# Side-chain replacements in a minibinder against a Sulfolobaceae DUF4143 domain-containing protein

A surface that mixes hydrocarbon with charge requires a binder to cover its nonpolar groups without stripping the polar ones of water or partners. The site considered here, on a DUF4143 domain-containing protein from Sulfolobaceae, posed this problem: its helices and loops placed leucines, alanines and aromatic rings beside arginine, lysine and amide side chains. All structures and binding effects described below were predicted by computation rather than measured experimentally.

Target sequence, possibly one domain of the protein: MENAVFLKLARDNQLKGLYYIKGKDFEVDFYDEVNSRLIQVTRASDKVDEREIRGIVKAESLVQAKELLIVTYDVEGVERREGREIRMIPIYKFLLMG

Starting sequence of the 91-residue minibinder: NPKALAMMKELLETFKFLENEFLKLAKTKKAKRRFRKIGKKATKKAKKFIAEAEKRKFKSKEELFDFQDEYENVLFQAYLGQQREVIKSHQ

Predicted complex (target, then binder):
């Protein structure tokens, strides 16, 4: 799934401003600086692991991001943590964006 | 699985879009030729994966995921190979 998301982001940004974020207790697959997005990729079905949600919120404390996305296999929805909205989007819809 | 098939088709279209955008950046006829060859081979393989996905009944989500990972890697490795040809043409 990460390779598919990479190719989509390469299309969106022409490879500009894409970074991997790693902290002590967390990692986020993509920081899209151009669009101010943190993007975590997980093969979640039915439910996203709470660790993924906490991880992307922690990553926001290190970088400015206007949008927190978790790309999933088939989970769609919105979660809220600490005043932040975390959007979950299935990969087949993510690939159709923009 | 319609969602899996849709994802695979959209990813192939994304790969083709990237080809069209980045071929322009190759400076030499040799690099453009190698770039196109990589893309043609990858597209042929990707179409075989899609055709198989239309027929195949996957026994588990894990089997489907492994199949899709292999498909994604074919396109990703082709993208990397094509970018390498572009970079070489600027050196």
């Amino acid at each position: 799934m990460e390779n598919a998301v990479f190719l989509k982001l390469a299309r969106d940004n022409q490879l500009k401003g894409l970074y991997y974020i790693k902290g002590k207790d967390f990692e986020v697959d993509f920081y899209d600086e151009v669009n101010s997005r943190l993007i975590q990729v997980t093969r979640a079905s039915d439910k996203v692991d709470e660790r993924e949600i906490r991880g992307i919120v922690k990553a926001e404390s290190l970088v400015q991001a206007k949008e927190l996305l978790i790309v999933t296999y088939d989970v769609e929805g919105v979660e809220r943590r600490e005043g932040r909205e975390i959007r979950m989007i299935p990969i087949y819809k993510f690939l159709l964006m923009g | 699985n319609p969602k899996a098939l849709a994802m695979m088709k959209e990813l192939l279209e994304t790969f083709k879009f990237l080809e069209n955008e980045f071929l322009k950046l190759a400076k030499t006829k040799k690099a453009k030729r190698r770039f196109r060859k990589i893309g043609k081979k990858a597209t042929k393989k990707a179409k075989k994966f899609i055709a198989e996905a239309e027929k195949r009944k996957f026994k588990s989500k894990e089997e489907l995921f492994d199949f899709q990972d292999e498909y994604e890697n074919v396109l990703f490795q082709a993208y990397l190979g094509q970018q390498r040809e572009v970079i070489k043409s600027h050196q």

In the starting model, binder helix 1 laid Met7, Leu11, Thr14 and Leu18 along a surface that included target Ile91, Tyr92, Leu95, Leu7 and Arg11. From binder helix 3, Phe76 and Tyr79 met target Phe6, while binder Asp69 formed a salt bridge with target Arg43. Each variant was made from, and compared with, the best design up to that point, termed the parent sequence.

## 1. L64A

The replacement L64A, in helix 3, left predicted binding unchanged. Leucine had only grazed target Tyr73, and alanine made no persistent target contact, so there was apparently little to lose. Binder Glu10 also lost its packing against target Leu95. The parent sequence was kept.

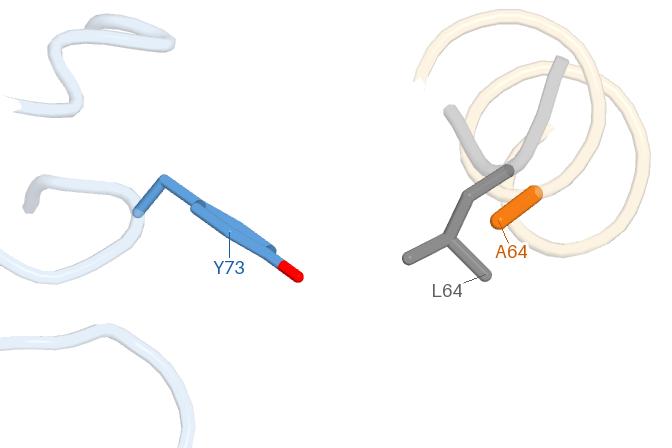
L64A beside target Tyr73, with the old side chain in gray, the new one in orange and the target in blue. Throughout, dashed lines are the polar contacts of just the one model drawn; a bond that most other predictions lack is treated as absent in the text.

## 2. T14I

Predicted affinity increased with T14I, in helix 1. Threonine had rested against target Leu7 and Arg11; isoleucine kept both contacts and added target Lys8. Both side chains branch at the beta carbon, but isoleucine is longer and lacks the hydroxyl, which probably suited a patch formed by leucine and the hydrocarbon stems of two basic residues. This variant became the parent sequence.

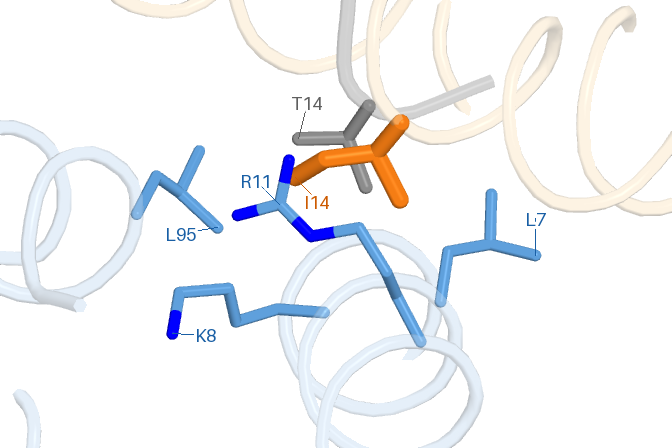
T14I among target Leu7, Lys8, Arg11 and Leu95.

## 3. I14V and L18F

The helix 1 pair I14V and L18F ranked far lower and was discarded. In the parent sequence, Ile14 had contacted target Leu7, Lys8 and Arg11, and binder Leu18 had covered target Leu7, Ala10 and Arg11. The variant could not be placed reliably on the target. Valine may have left a gap, or phenylalanine may have crowded the helices, but their effects were not separated.

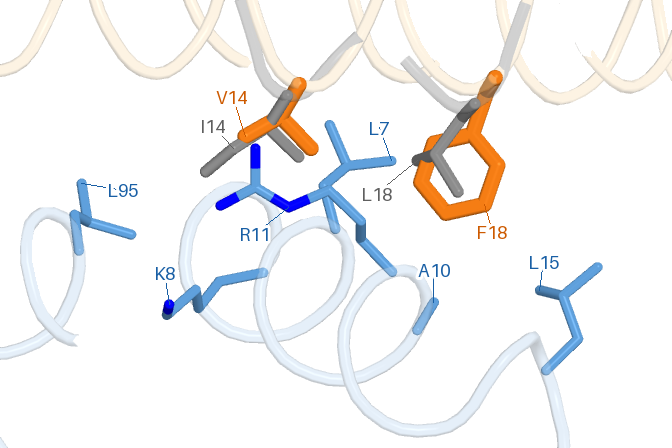
I14V and L18F with target Leu7, Lys8, Ala10, Arg11, Leu15 and Leu95.

## 4. F17V

For F17V, in helix 1, the predicted effect was neutral. Valine lay against target Arg11 as phenylalanine had, suggesting that this contact did not require an aromatic ring. The binder retained Phe17.

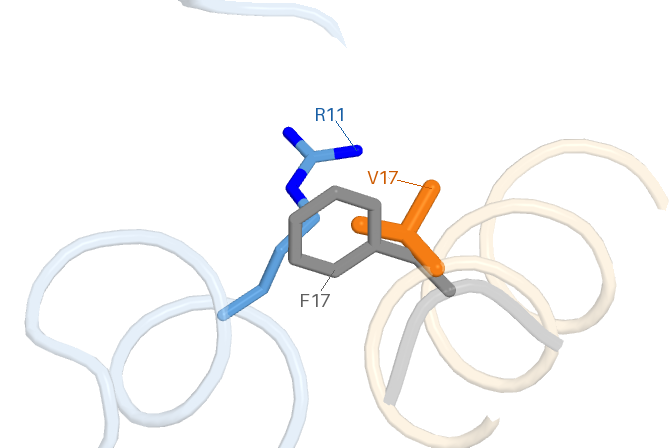
F17V next to target Arg11.

## 5. F65H and F76Y

Combining F65H and F76Y in helix 3 left the ranking about level. Histidine preserved the packing against target Arg43 and Tyr73, and tyrosine that against target Asn3 and Phe6. More polar rings thus seemed able to cover the same surfaces. Neither replacement was carried forward.

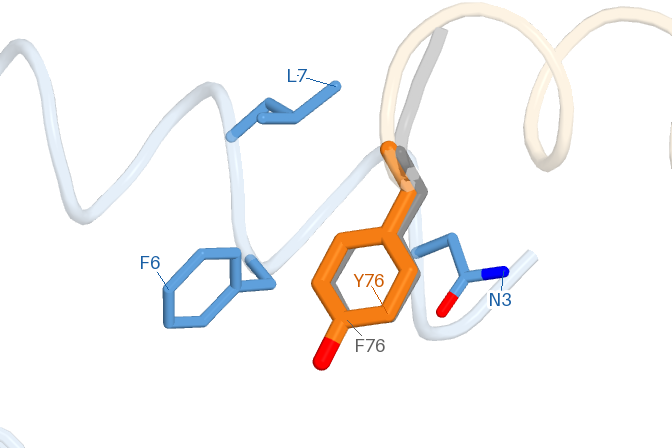
The F76Y replacement of this pair, with target Asn3, Phe6 and Leu7.

## 6. F76Y

On its own, F76Y also left predicted affinity essentially unchanged. Either ring contacted target Asn3 and Phe6, so the added hydroxyl brought no evident advantage. Elsewhere, binder Asp69 gained a hydrogen bond to the backbone of target Met1, while binder Met7 lost contact with target Tyr92. The parent sequence stood.

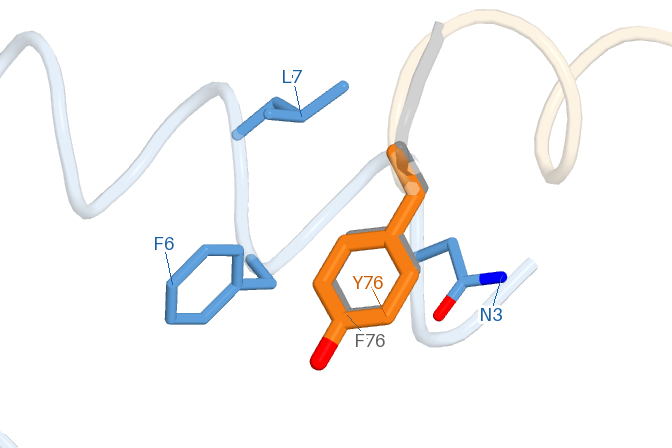
F76Y alone, with target Asn3, Phe6 and Leu7.

## 7. E10Q

The helix 1 variant E10Q ranked alongside the parent sequence and was not adopted. Glutamate had formed a salt bridge with target Arg11, whereas neutral glutamine hydrogen-bonded to the backbone of target Leu95. Both lay against target Leu95 and Leu96, and one polar interaction may have compensated for the other.

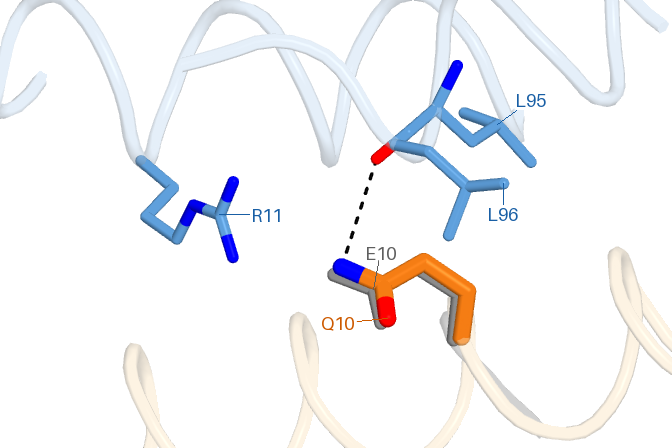
E10Q near target Arg11, Leu95 and Leu96.

## 8. I14M

Predicted binding was reduced by I14M. Methionine still touched target Lys8 and Arg11 but exchanged target Leu7 for Leu95. Binder Glu10 lost its own contact with that leucine, and binder Lys61 gained one with target Tyr73. The flexible, unbranched chain probably fitted the space beside target Leu7 less well than isoleucine, which was retained.

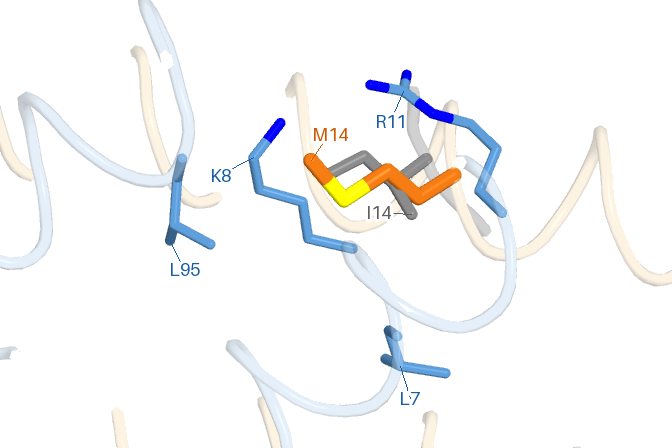
I14M among target Leu7, Lys8, Arg11 and Leu95.

## 9. T43K

T43K, in helix 2, had no appreciable predicted effect. Neither threonine nor lysine made lasting contact with the target, so the added positive charge presumably had no partner there. The replacement was not kept.

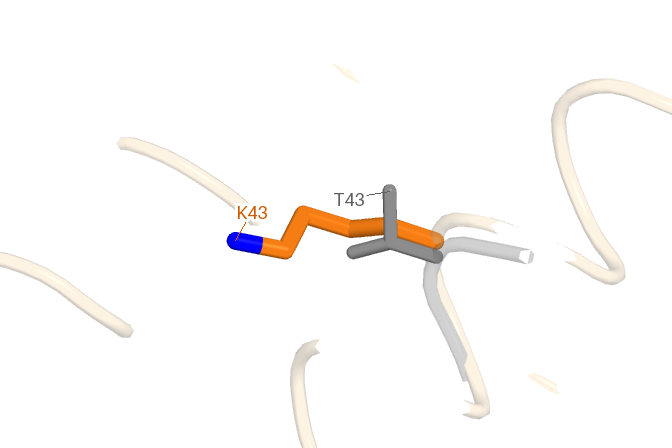
T43K, with no target residue near enough to be drawn.

## 10. E72D and F76H

Together, the helix 3 replacements E72D and F76H improved predicted binding, and both entered the parent sequence. The shorter aspartate stayed against target Ala4 but gave up glutamate's hydrogen bond to the backbone of target Met1. Histidine preserved phenylalanine's packing against target Asn3 and Phe6 and added a hydrogen bond to that asparagine.

Nearby, binder Asp69 took up a bond to the target Met1 backbone, and binder Asp66 formed a salt bridge with target Arg43; binder Glu10 lost contact with target Leu95. The rearranged polar network plausibly accounted for the gain, although neither replacement could be credited alone.

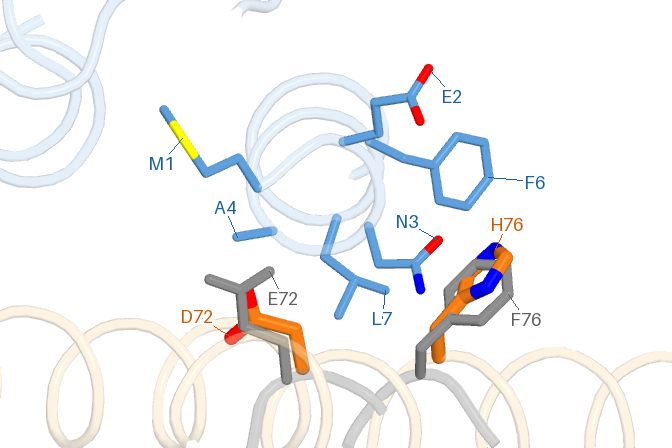
E72D and F76H with target Met1, Glu2, Asn3, Ala4, Phe6 and Leu7.

## 11. E10M and I14Q

With E10M and I14Q in helix 1, predicted affinity decreased sharply, and the pair was dropped. No dependable bound arrangement emerged. Methionine removed the charge with which binder Glu10 had paired with target Arg11, while glutamine put an amide where isoleucine had met target Leu7, Lys8 and Arg11. The tolerance of E10Q cast some suspicion on I14Q, without isolating it.

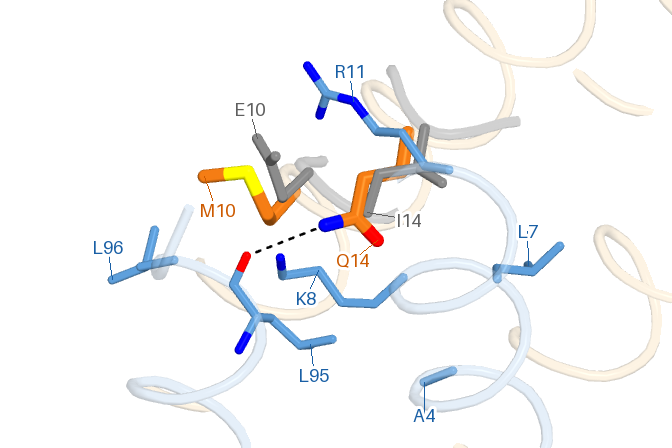
E10M and I14Q with target Ala4, Leu7, Lys8, Arg11, Leu95 and Leu96.

## 12. E21L

The predicted effect of E21L was positive. Glutamate at this helix 1 position had made no sustained target contact, but leucine reached target Gln14 and Leu15 in a loop. A nonpolar side chain probably extended the buried face of the helix where a carboxylate preferred water. Leu21 was carried forward.

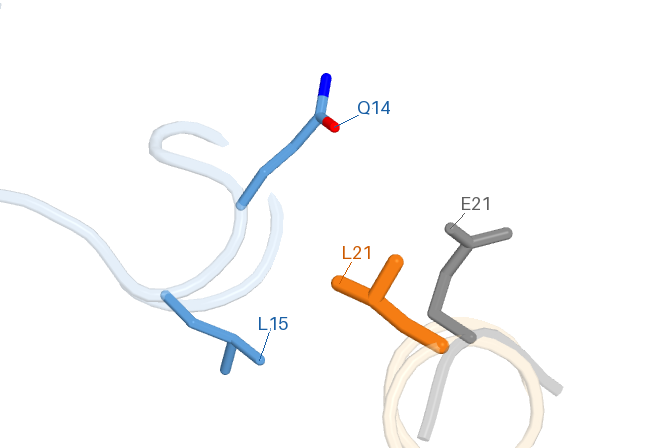
E21L beside target Gln14 and Leu15.

## 13. F17Y

F17Y ranked higher and gave the next parent sequence. Tyrosine maintained phenylalanine's contact with target Arg11, and it both packed against and hydrogen-bonded to target Gln14. Since valine had earlier matched phenylalanine, the benefit probably came from reaching the glutamine with a polar group rather than from aromaticity itself.

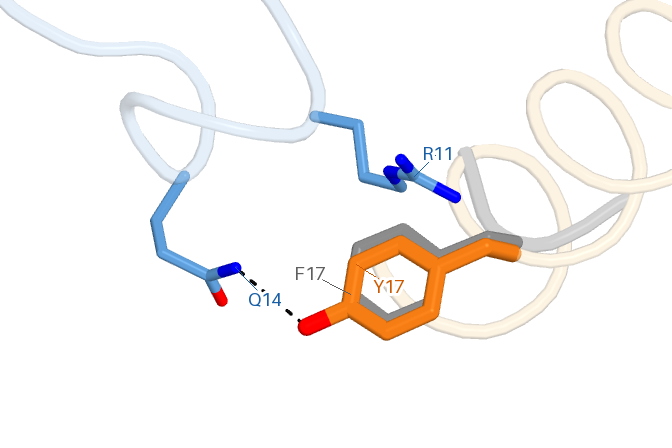
F17Y beside target Arg11 and Gln14.

## 14. Y17W and D72K

Predicted binding was greatly reduced by Y17W with D72K, and neither was retained. The complex was too uncertain for new contacts to be assigned. Tryptophan was bulkier than the tyrosine that had bonded to target Gln14, and lacked its hydroxyl. Lysine lengthened the side chain and reversed its charge beside target Ala4. Either or both could have been responsible.

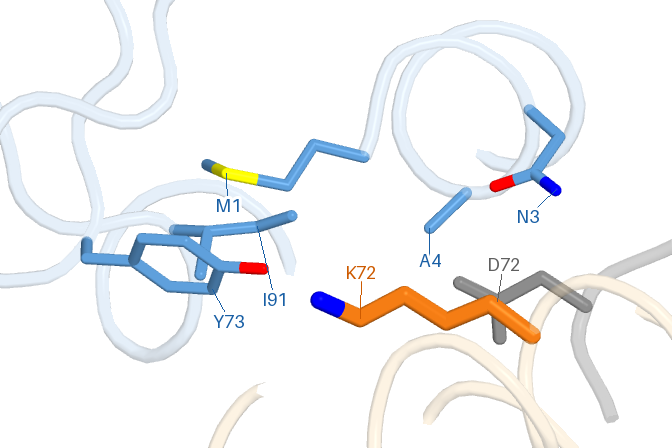
D72K with target Met1, Asn3, Ala4, Tyr73 and Ile91.

## 15. K3E and F65W

The ranking hardly moved with K3E and F65W. In helix 1, glutamate touched target Tyr92 as lysine had, suggesting that charge mattered little to this contact. In helix 3, tryptophan kept target Tyr73 but traded phenylalanine's contacts with target Met1 and Arg43 for Ser45. The parent sequence remained in place.

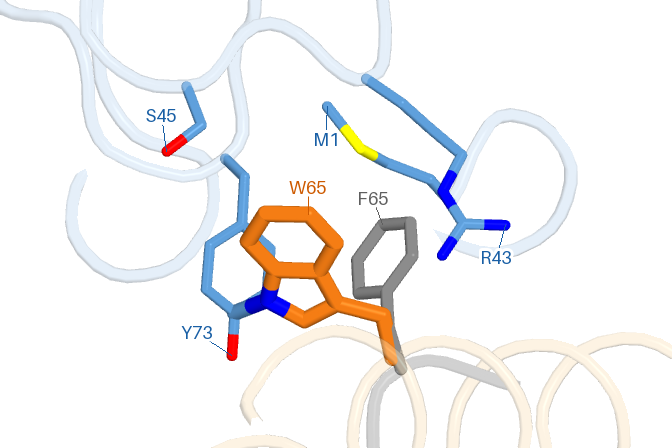
F65W with target Met1, Arg43, Ser45 and Tyr73.

## 16. F35I

F35I, in helix 2, increased predicted affinity and was adopted. Neither side chain contacted the target consistently, so direct contacts did not explain the result. Binder Tyr79 gained packing against target Ala10, possibly because repacking within the binder adjusted the position of helix 3.

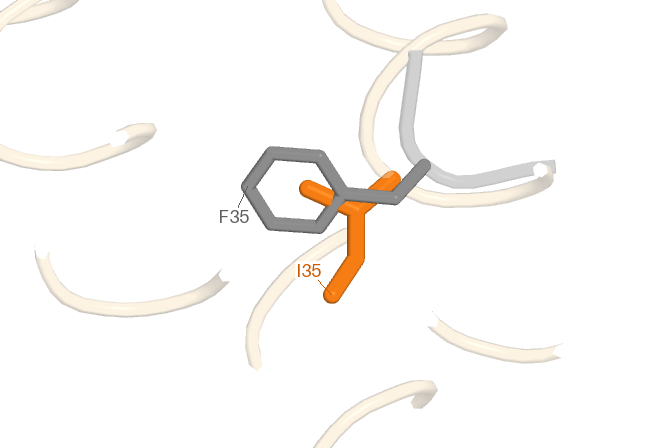
F35I, with no target residue near enough to be drawn.

## The final design and the preferences of the site

The best design combined T14I, F17Y, E21L, F35I, E72D and F76H. It ranked far higher than the starting sequence, and its interface was predicted with confidence.

Final sequence: NPKALAMMKELLEIFKYLENLFLKLAKTKKAKRRIRKIGKKATKKAKKFIAEAEKRKFKSKEELFDFQDEYDNVLHQAYLGQQREVIKSHQ

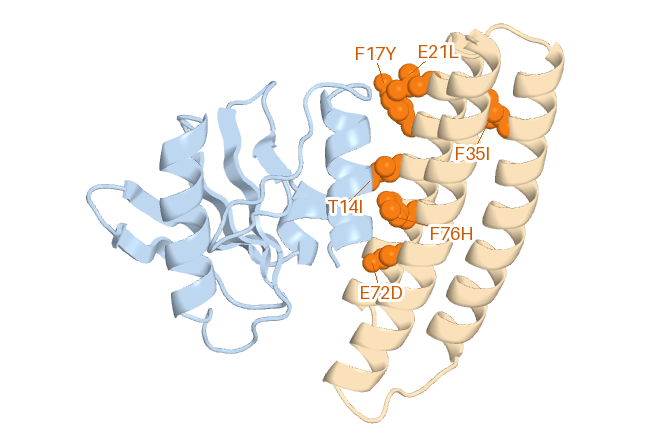
The final complex, with the target in pale blue, the binder in pale orange and side chains that differ from the start as orange spheres.

The predictions favored a nonpolar stripe on binder helix 1, formed by Met7, Leu11, Ile14, Leu18 and Leu21 and running from target Ile91 and Tyr92 across Leu7 to Leu15. Isoleucine outranked threonine and methionine at binder position 14, and position 17 was best served by a tyrosine able to bond to target Gln14. Away from the interface, isoleucine was preferred to phenylalanine at binder position 35.

On binder helix 3, the favored arrangement combined rings with acids. Binder Phe65 covered target Arg43 and Tyr73, binder Tyr79 met the nonpolar patch around target Phe6, and binder Asp66 and Asp69 paired with target Arg43. Binder His76, favored in combination with Asp72, supplied a hydrogen bond to target Asn3.

Binder positions 3, 10, 43, 64 and 65 each tolerated a replacement without predicted gain. The predictions argued against methionine at position 14, and strongly against I14V with L18F, E10M with I14Q, and Y17W with D72K, each of which altered the size or polarity of two interface residues at once.